Biochemist: Which surface of the target does this nanobody cover?

Structural biologist: A patch of strands and adjoining loops on pyruvate carboxylase subunit B from Euryarchaeota, where hydrophobic side chains lie among charged ones. All the structures and binding effects here are computed predictions, not measurements.

Biochemist: The target sequence is: MPERILRAPIPGIVQSIVVKEGQNVKFGETVVFINVMKMENPVAANANGKIKKVLVKEWDEIHYGDPLFIIEEK

The starting nanobody is: QVQLVESGGGLVQPGGSLRLSCAASGSTSGVIIYGWYRQAPGEQRESVASMLNDGITVYADSVKGRFTISRDNAKNTVALQMNSLKPEDTAVYYCHAFERVGRSRGHYWGQGTQVTVSS

The predicted pose of the binder on its target:
Amino acid sequence: MPERILRAPIPGIVQSIVVKEGQNVKFGETVVFINVMKMENPVAANANGKIKKVLVKEWDEIHYGDPLFIIEEK
Amino acid sequence: QVQLVESGGGLVQPGGSLRLSCAASGSTSGVIIYGWYRQAPGEQRESVASMLNDGITVYADSVKGRFTISRDNAKNTVALQMNSLKPEDTAVYYCHAFERVGRSRGHYWGQGTQVTVSS
């Protein structure tokens, strides 16, 4: 019902996506690693809920504020 | 390039309604999200409503149940129906498009339209 958009908190290259569409996640759970200056940075879910949409692929170049996931909050 | 032109802003009393419209033109086939942002004086620009090209909508908590984003694909326009307006909705409203073409990303913005909710 209440969808949330998780946006990139930092620029970088998508290193690995560790969730799939349909997967339940909790607030604070890592959903993606973004490589910044050769360091992997975890990005956490901003809600408890289900991953409704994955908007990125590995090796995508992203900027601050780019949409990454849609989370259906539960 | 995507060009966005907003319309429909104005002065309205608390509890009133406005409908904003945004005409999109140019090379729009790569746009995957259309949306509306707003910025009040001294504040950061915030997302208000977004619509993905498959119809998924996302709303800020502060407008949920009062605002509705919609799209007319034939006219390539995006609208924001704003009901039950409050003084805290006063802001410049911007149409926004997020484009993804291959690995490239772009954000495009309109010039903004003022919405003022005041007695």

Numbering runs sequentially along each chain, without an antibody scheme. Each round alters the best binder so far, the parent sequence. What does isoleucine 33 to arginine do in CDR1?

Structural biologist: It ranks worse. Ile33 rests against the target's Pro67, whereas the arginine variant has no reliable predicted placement. A long, charged side chain probably suits that nonpolar spot poorly.

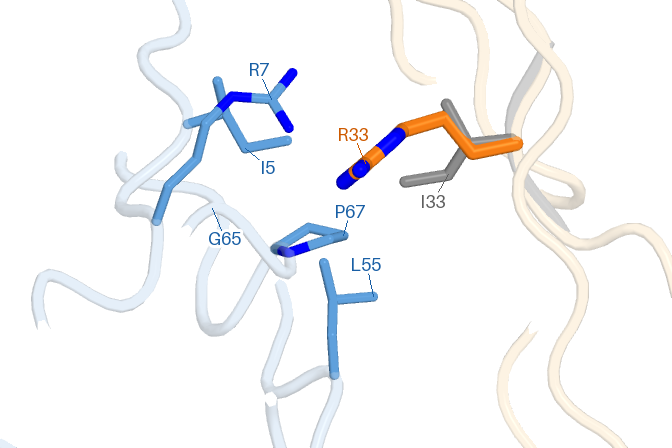
Isoleucine 33 to arginine, overlaid on the parent's pose, with the old side chain gray, the new one orange and target residues including Ile5 and Pro67 blue. The close-ups each come from a single predicted structure, whose polar contacts are dashed; the description keeps to bonds found in a majority of the models.

Biochemist: What about serine 50 to tyrosine with aspartate 54 to proline, in CDR2?

Structural biologist: The pair ranks worse, and its position is uncertain. Ser50 only grazes the target's Arg7, while Asp54 forms a salt bridge with target Lys53. Proline cannot make that bridge and tyrosine may crowd the interface, so either could be responsible.

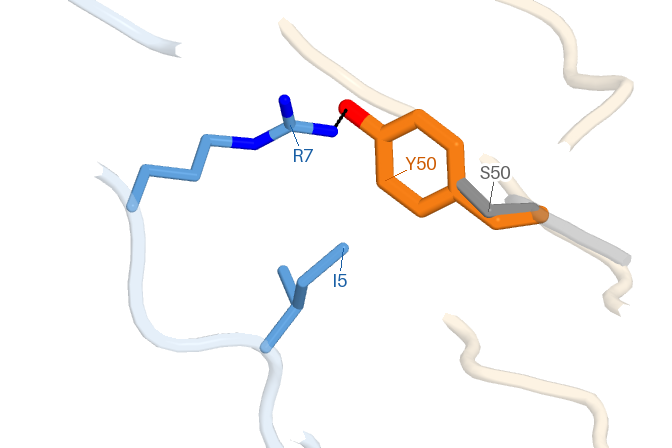
Serine 50 to tyrosine, beside target Ile5 and Arg7.

Biochemist: And tyrosine 59 to alanine in CDR2, with phenylalanine 98 to tyrosine in CDR3?

Structural biologist: The ranking is about level, so the parent sequence stays. Tyr59 has no stable contact, and alanine merely brushes target Met1 and Glu3. Either ring at 98 lies against target Asp66 and Pro67. The binder's Arg103 loses a hydrogen bond to the backbone of target Glu58.

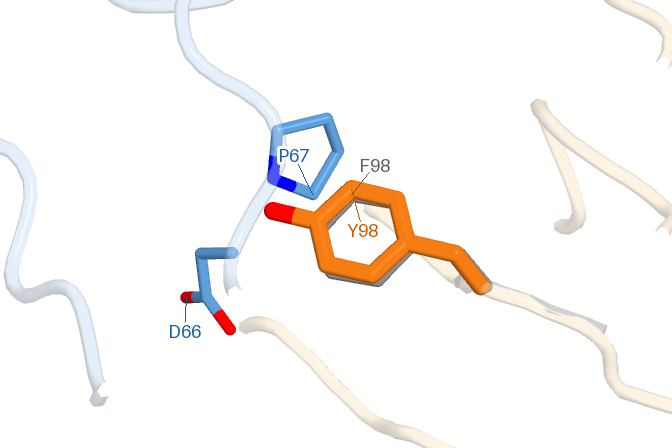
Phenylalanine 98 to tyrosine, beside target Asp66 and Pro67.

Biochemist: Suppose phenylalanine 98 to tyrosine comes with isoleucine 33 to methionine?

Structural biologist: That ranks better, and both swaps enter the parent sequence. Met33 keeps the contact with target Pro67 and also reaches target Ile5. Tyr98 packs as phenylalanine does, and Arg103 loses the same hydrogen bond. Given the previous round, methionine's flexible, nonpolar reach is a plausible explanation, though it is not tested alone.

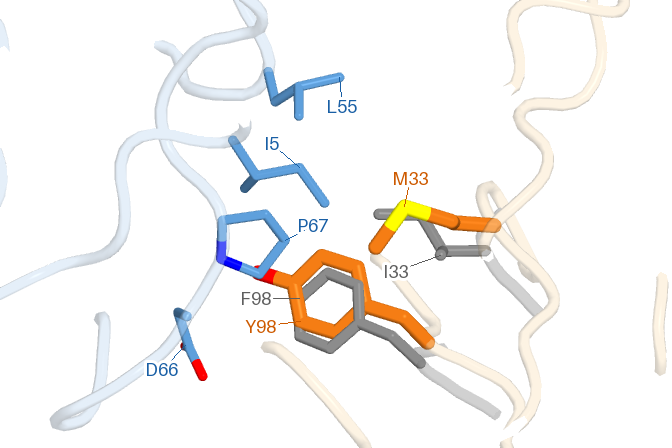
Phenylalanine 98 to tyrosine and isoleucine 33 to methionine, with target Ile5, Leu55, Asp66 and Pro67.

Biochemist: How does valine 58 to isoleucine fare in CDR2?

Structural biologist: It ranks worse. Valine fits against the target's Glu3, Ile5 and Ile70, and isoleucine loses the Glu3 contact despite being larger. Shape seems to matter more here than extra hydrophobic bulk.

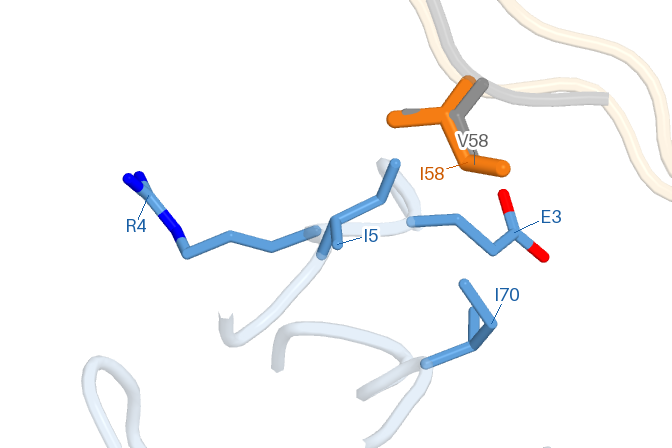
Valine 58 to isoleucine, with target Glu3, Arg4, Ile5 and Ile70.

Biochemist: In CDR3, what about tyrosine 98 to phenylalanine plus arginine 103 to leucine?

Structural biologist: Together they rank worse. Phe98 retains target Pro67 but loses Asp66. Arg103 lies along target Trp59 and Asp60, with a backbone-to-backbone hydrogen bond to target Glu61, while leucine keeps only Trp59. Both positions give up contacts, so the cost may be shared.

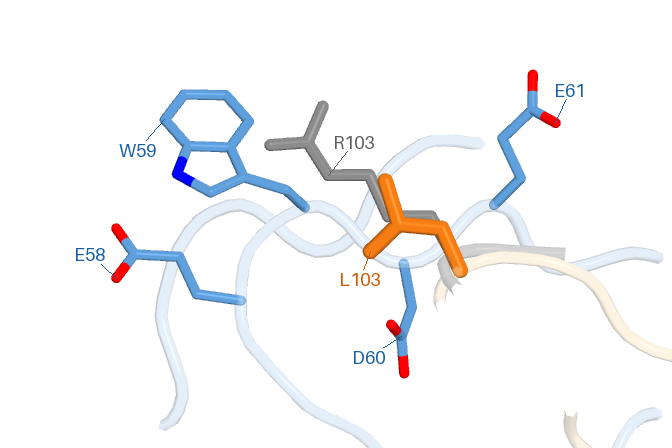
Arginine 103 to leucine, near target Trp59, Asp60 and Glu61.

Biochemist: What comes of threonine 57 to valine in CDR2 and glycine 102 to methionine in CDR3?

Structural biologist: This round ranks worse. Before and after, position 57 only skims target Glu3, and 102 skims target Asp60, which explains little. The binder's Lys64 does come near the target's Arg4, possibly adding repulsion.

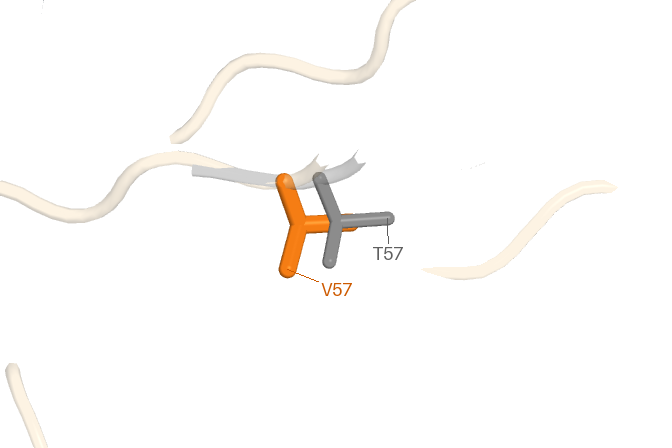
Threonine 57 to valine, with no target residue close enough to draw.

Biochemist: And leucine 52 to phenylalanine in CDR2, with glycine 102 to lysine?

Structural biologist: They rank far worse, with no dependable model of the complex. Leu52 nestles against target Lys53 and Ile70, where a rigid ring may not fit. Gly102 hardly meets the target, but replacing it could restrict the loop's shape.

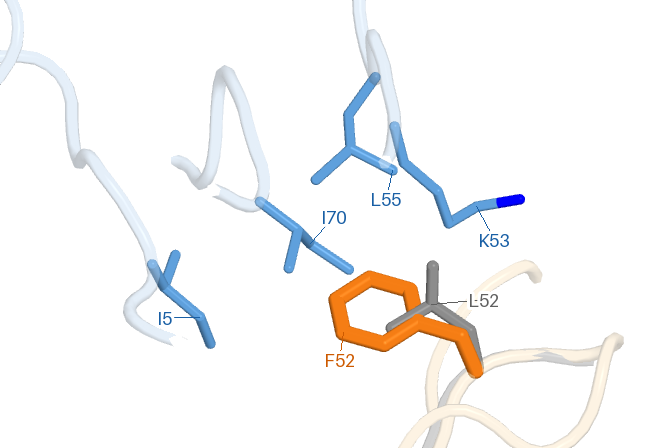
Leucine 52 to phenylalanine, among target Ile5, Lys53, Leu55 and Ile70.

Biochemist: How about methionine 33 to leucine with arginine 103 to leucine?

Structural biologist: That combination ranks worse. Leu33 loses target Pro67 and scarcely reaches Ile5, suggesting that a branched chain spans them less well. Leu103 keeps target Trp59 and, this time, the backbone bond to Glu61, but again loses Asp60.

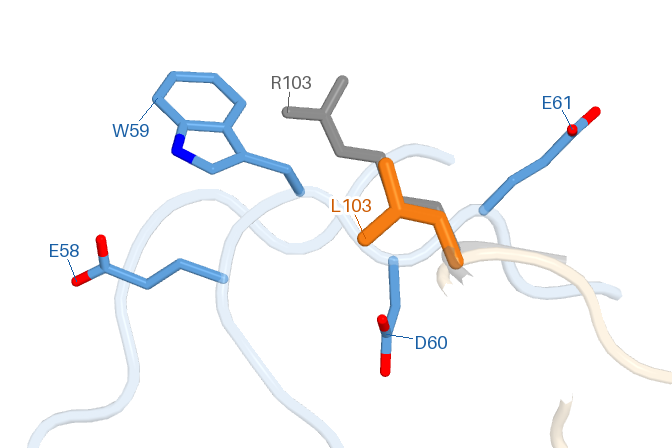
Arginine 103 to leucine, alongside target Glu58, Trp59, Asp60 and Glu61.

Biochemist: What happens with serine 50 to arginine and glycine 102 to threonine?

Structural biologist: The variant ranks far worse and cannot be placed with confidence. In the parent sequence, Ser50 lightly touches target Ile5, as Gly102 does target Asp60. Arginine would put positive charge near the target's Arg7, although losing glycine may also hurt.

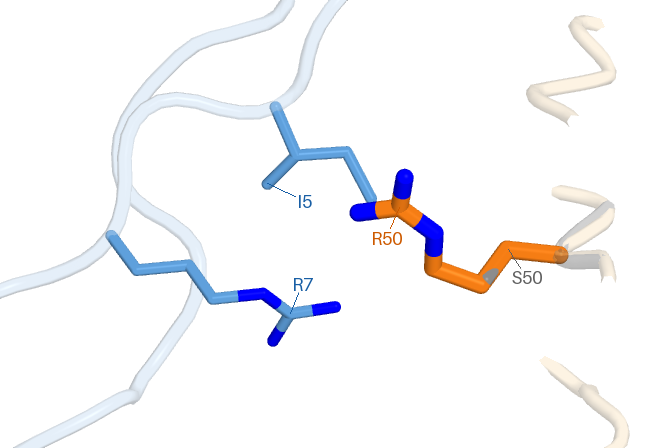
Serine 50 to arginine, overlaid on the parent's pose, with target Ile5 and Arg7.

Biochemist: And serine 50 to glutamate?

Structural biologist: It ranks better and is carried forward. Where serine makes only glancing contact, glutamate lies against target Ile5 and forms a salt bridge with target Arg7. This single swap earns the credit, probably by supplying both reach and a complementary charge.

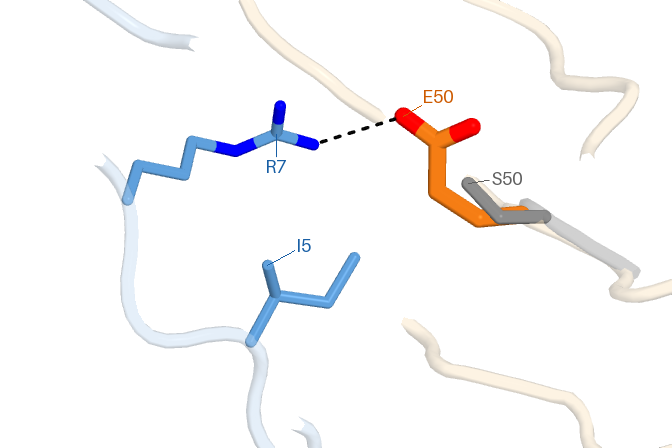
Serine 50 to glutamate, beside target Ile5 and Arg7.

Biochemist: What of valine 58 to isoleucine with arginine 100 to lysine in CDR3?

Structural biologist: The result ranks worse. Val58 now touches target Glu3, Arg4 and Ile5, and isoleucine drops Arg4. Lys100 preserves the salt bridge to target Asp60 but loses arginine's packing against target Lys57, along with that close approach of like charges. Isoleucine already ranks worse alone, so lysine's effect is unclear.

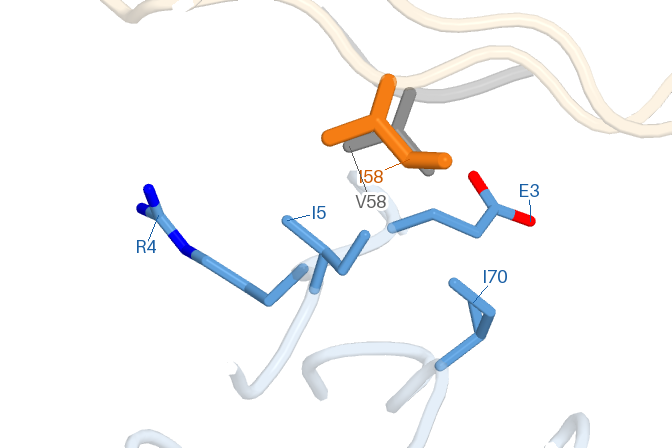
Valine 58 to isoleucine, near target Glu3, Arg4, Ile5 and Ile70.

Biochemist: Where does valine 101 to arginine, in CDR3, rank?

Structural biologist: Better, and it joins the parent sequence. Neither residue contacts the target consistently, so direct contacts do not explain it. The binder's Arg100 no longer sits close to target Lys57, which might relieve repulsion.

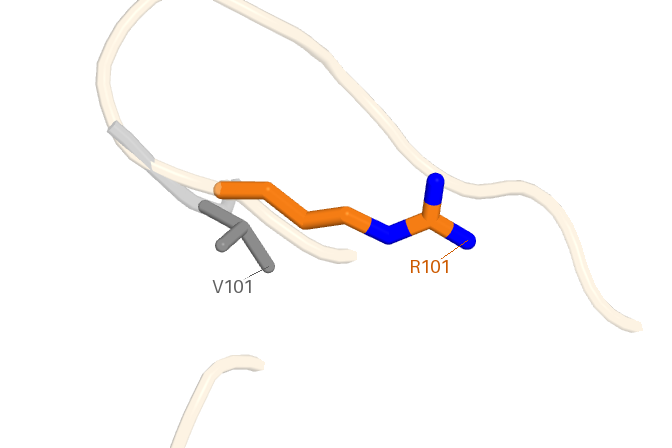
Valine 101 to arginine, with no target residue near enough to show.

Biochemist: Further along CDR3, what about glycine 106 to serine and histidine 107 to glutamine?

Structural biologist: These rank better, and both are kept. Position 106 has no lasting contact either way, and Gln107 gives up histidine's hydrogen bond to target Asp66. However, the binder's Tyr98 now bonds to Asp66, Arg100 gains packing against target Asp60, and Met33 regains target Ile5. The binder's Arg105 loses its bridge to Asp60 and its bond to the backbone of target Leu55. The benefit may come from the loop resettling, and cannot be assigned to either swap.

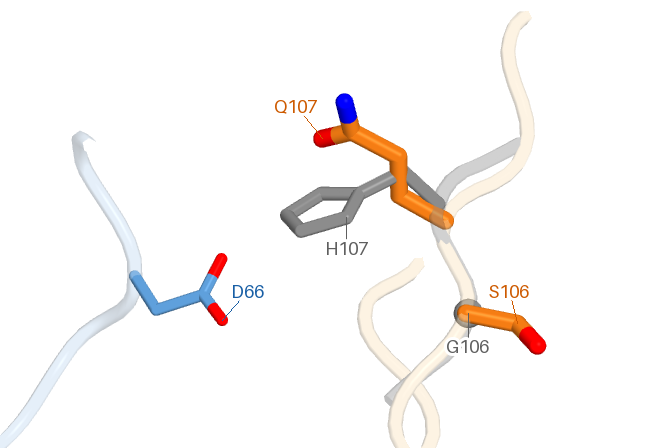
Histidine 107 to glutamine and glycine 106 to serine, with target Asp66.

Biochemist: How do tyrosine 98 to phenylalanine and serine 104 to arginine, both in CDR3, compare?

Structural biologist: They rank far worse. Arg104 makes a salt bridge with target Glu61, which serine only brushes. Phe98 keeps its packing but lacks the hydroxyl that bonds to target Asp66. The binder's Arg100 loses packing against target Asp60 and a bond to Glu61's backbone, while Arg105 gives up a hydrogen bond to target His63 and returns to Leu55 and Asp60. New salt bridges apparently do not compensate for the disturbed network.

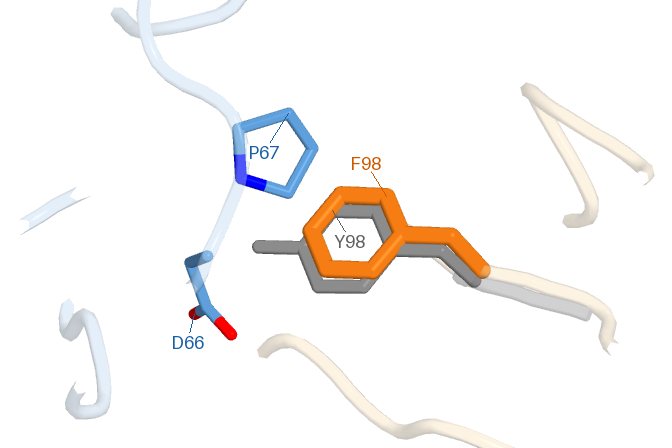
Tyrosine 98 to phenylalanine, beside target Asp66 and Pro67.

Biochemist: And tyrosine 98 to lysine with arginine 103 to glutamate?

Structural biologist: That ranks far worse, leaving no trustworthy binding arrangement. Lysine removes the ring that covers target Asp66 and Pro67. Glutamate replaces the arginine lying on target Trp59, bringing negative charge to an acidic stretch. Either could be damaging.

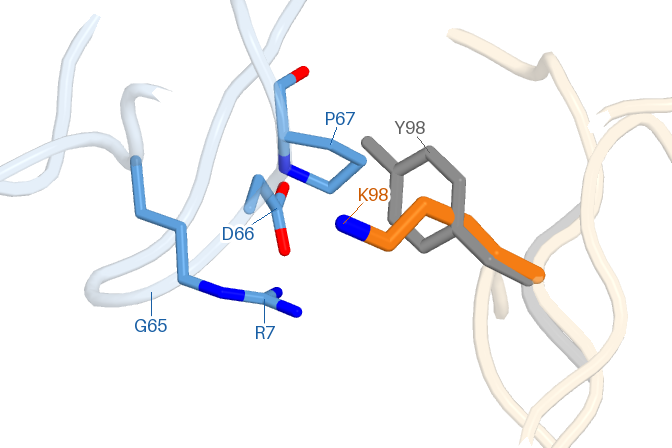
Tyrosine 98 to lysine, overlaid on the parent's pose, with target Arg7, Asp66 and Pro67.

Biochemist: What about valine 58 to glutamate with arginine 103 to histidine?

Structural biologist: This pair ranks far worse. The new glutamate touches target Ile5 and bonds to its backbone, but loses Glu3 and Arg4. His103 keeps arginine's contacts, adding packing against target Lys57 and Asp60 and a hydrogen bond to Asp60. Elsewhere, the binder's Ile56 gains target Glu3 and Ile70, but Met33 loses target Ile5 and framework Tyr37 loses its hydrogen bond to target Arg7. The lost contacts may matter more than the added ones.

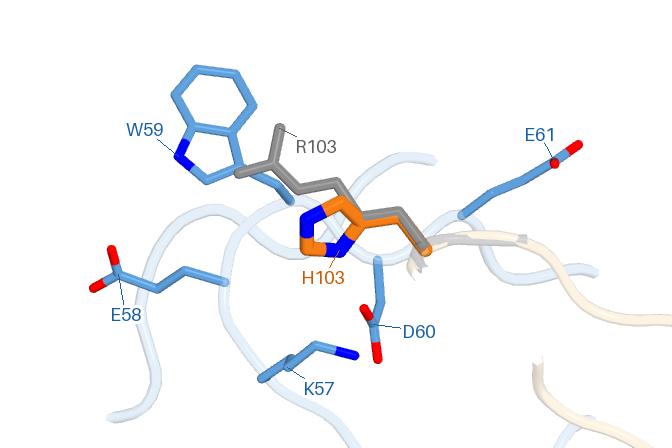
Arginine 103 to histidine, with target Lys57, Trp59, Asp60 and Glu61.

Biochemist: Which design is best overall?

Structural biologist: The parent sequence from round fourteen: QVQLVESGGGLVQPGGSLRLSCAASGSTSGVIMYGWYRQAPGEQRESVAEMLNDGITVYADSVKGRFTISRDNAKNTVALQMNSLKPEDTAVYYCHAYERRGRSRSQYWGQGTQVTVSS

It ranks far better than the start, with a confidently predicted interface. Its new residues are Met33, Glu50, Tyr98, Arg101, Ser106 and Gln107.

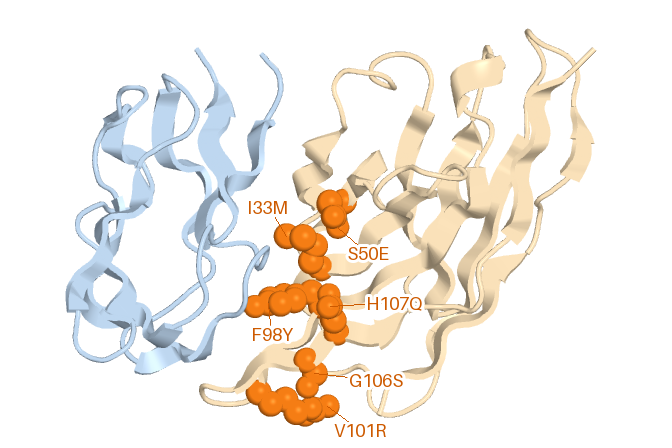
The final complex, with the target pale blue, the binder pale orange and side chains that differ from the start as orange spheres.

Biochemist: So what does this target want from a binder?

Structural biologist: The predictions favor closely fitted nonpolar side chains: flexible Met33 across target Ile5 and Pro67, compact Val58 along target Glu3 to Ile5, Leu52 on target Ile70, and Ile56 against target Lys52 and Lys53.

Around these, they favor complementary charges. The binder's Glu50, Asp54 and Asp61 pair with target Arg7, Lys53 and Arg4, respectively, and Tyr37 also bonds to Arg7. In CDR3, Tyr98 offers a ring and a hydroxyl to target Asp66, Arg100 and Arg105 bridge to target Asp60 and Asp66, and Arg103 covers target Trp59. Loop residues without steady contacts, such as Arg101, can matter too.

The predictions argue against arginine at 33 and isoleucine at 58. Less certainly, because those swaps come in pairs, they disfavor tyrosine or arginine at 50, a ring at 52, and replacing Tyr98, Gly102 or Arg103.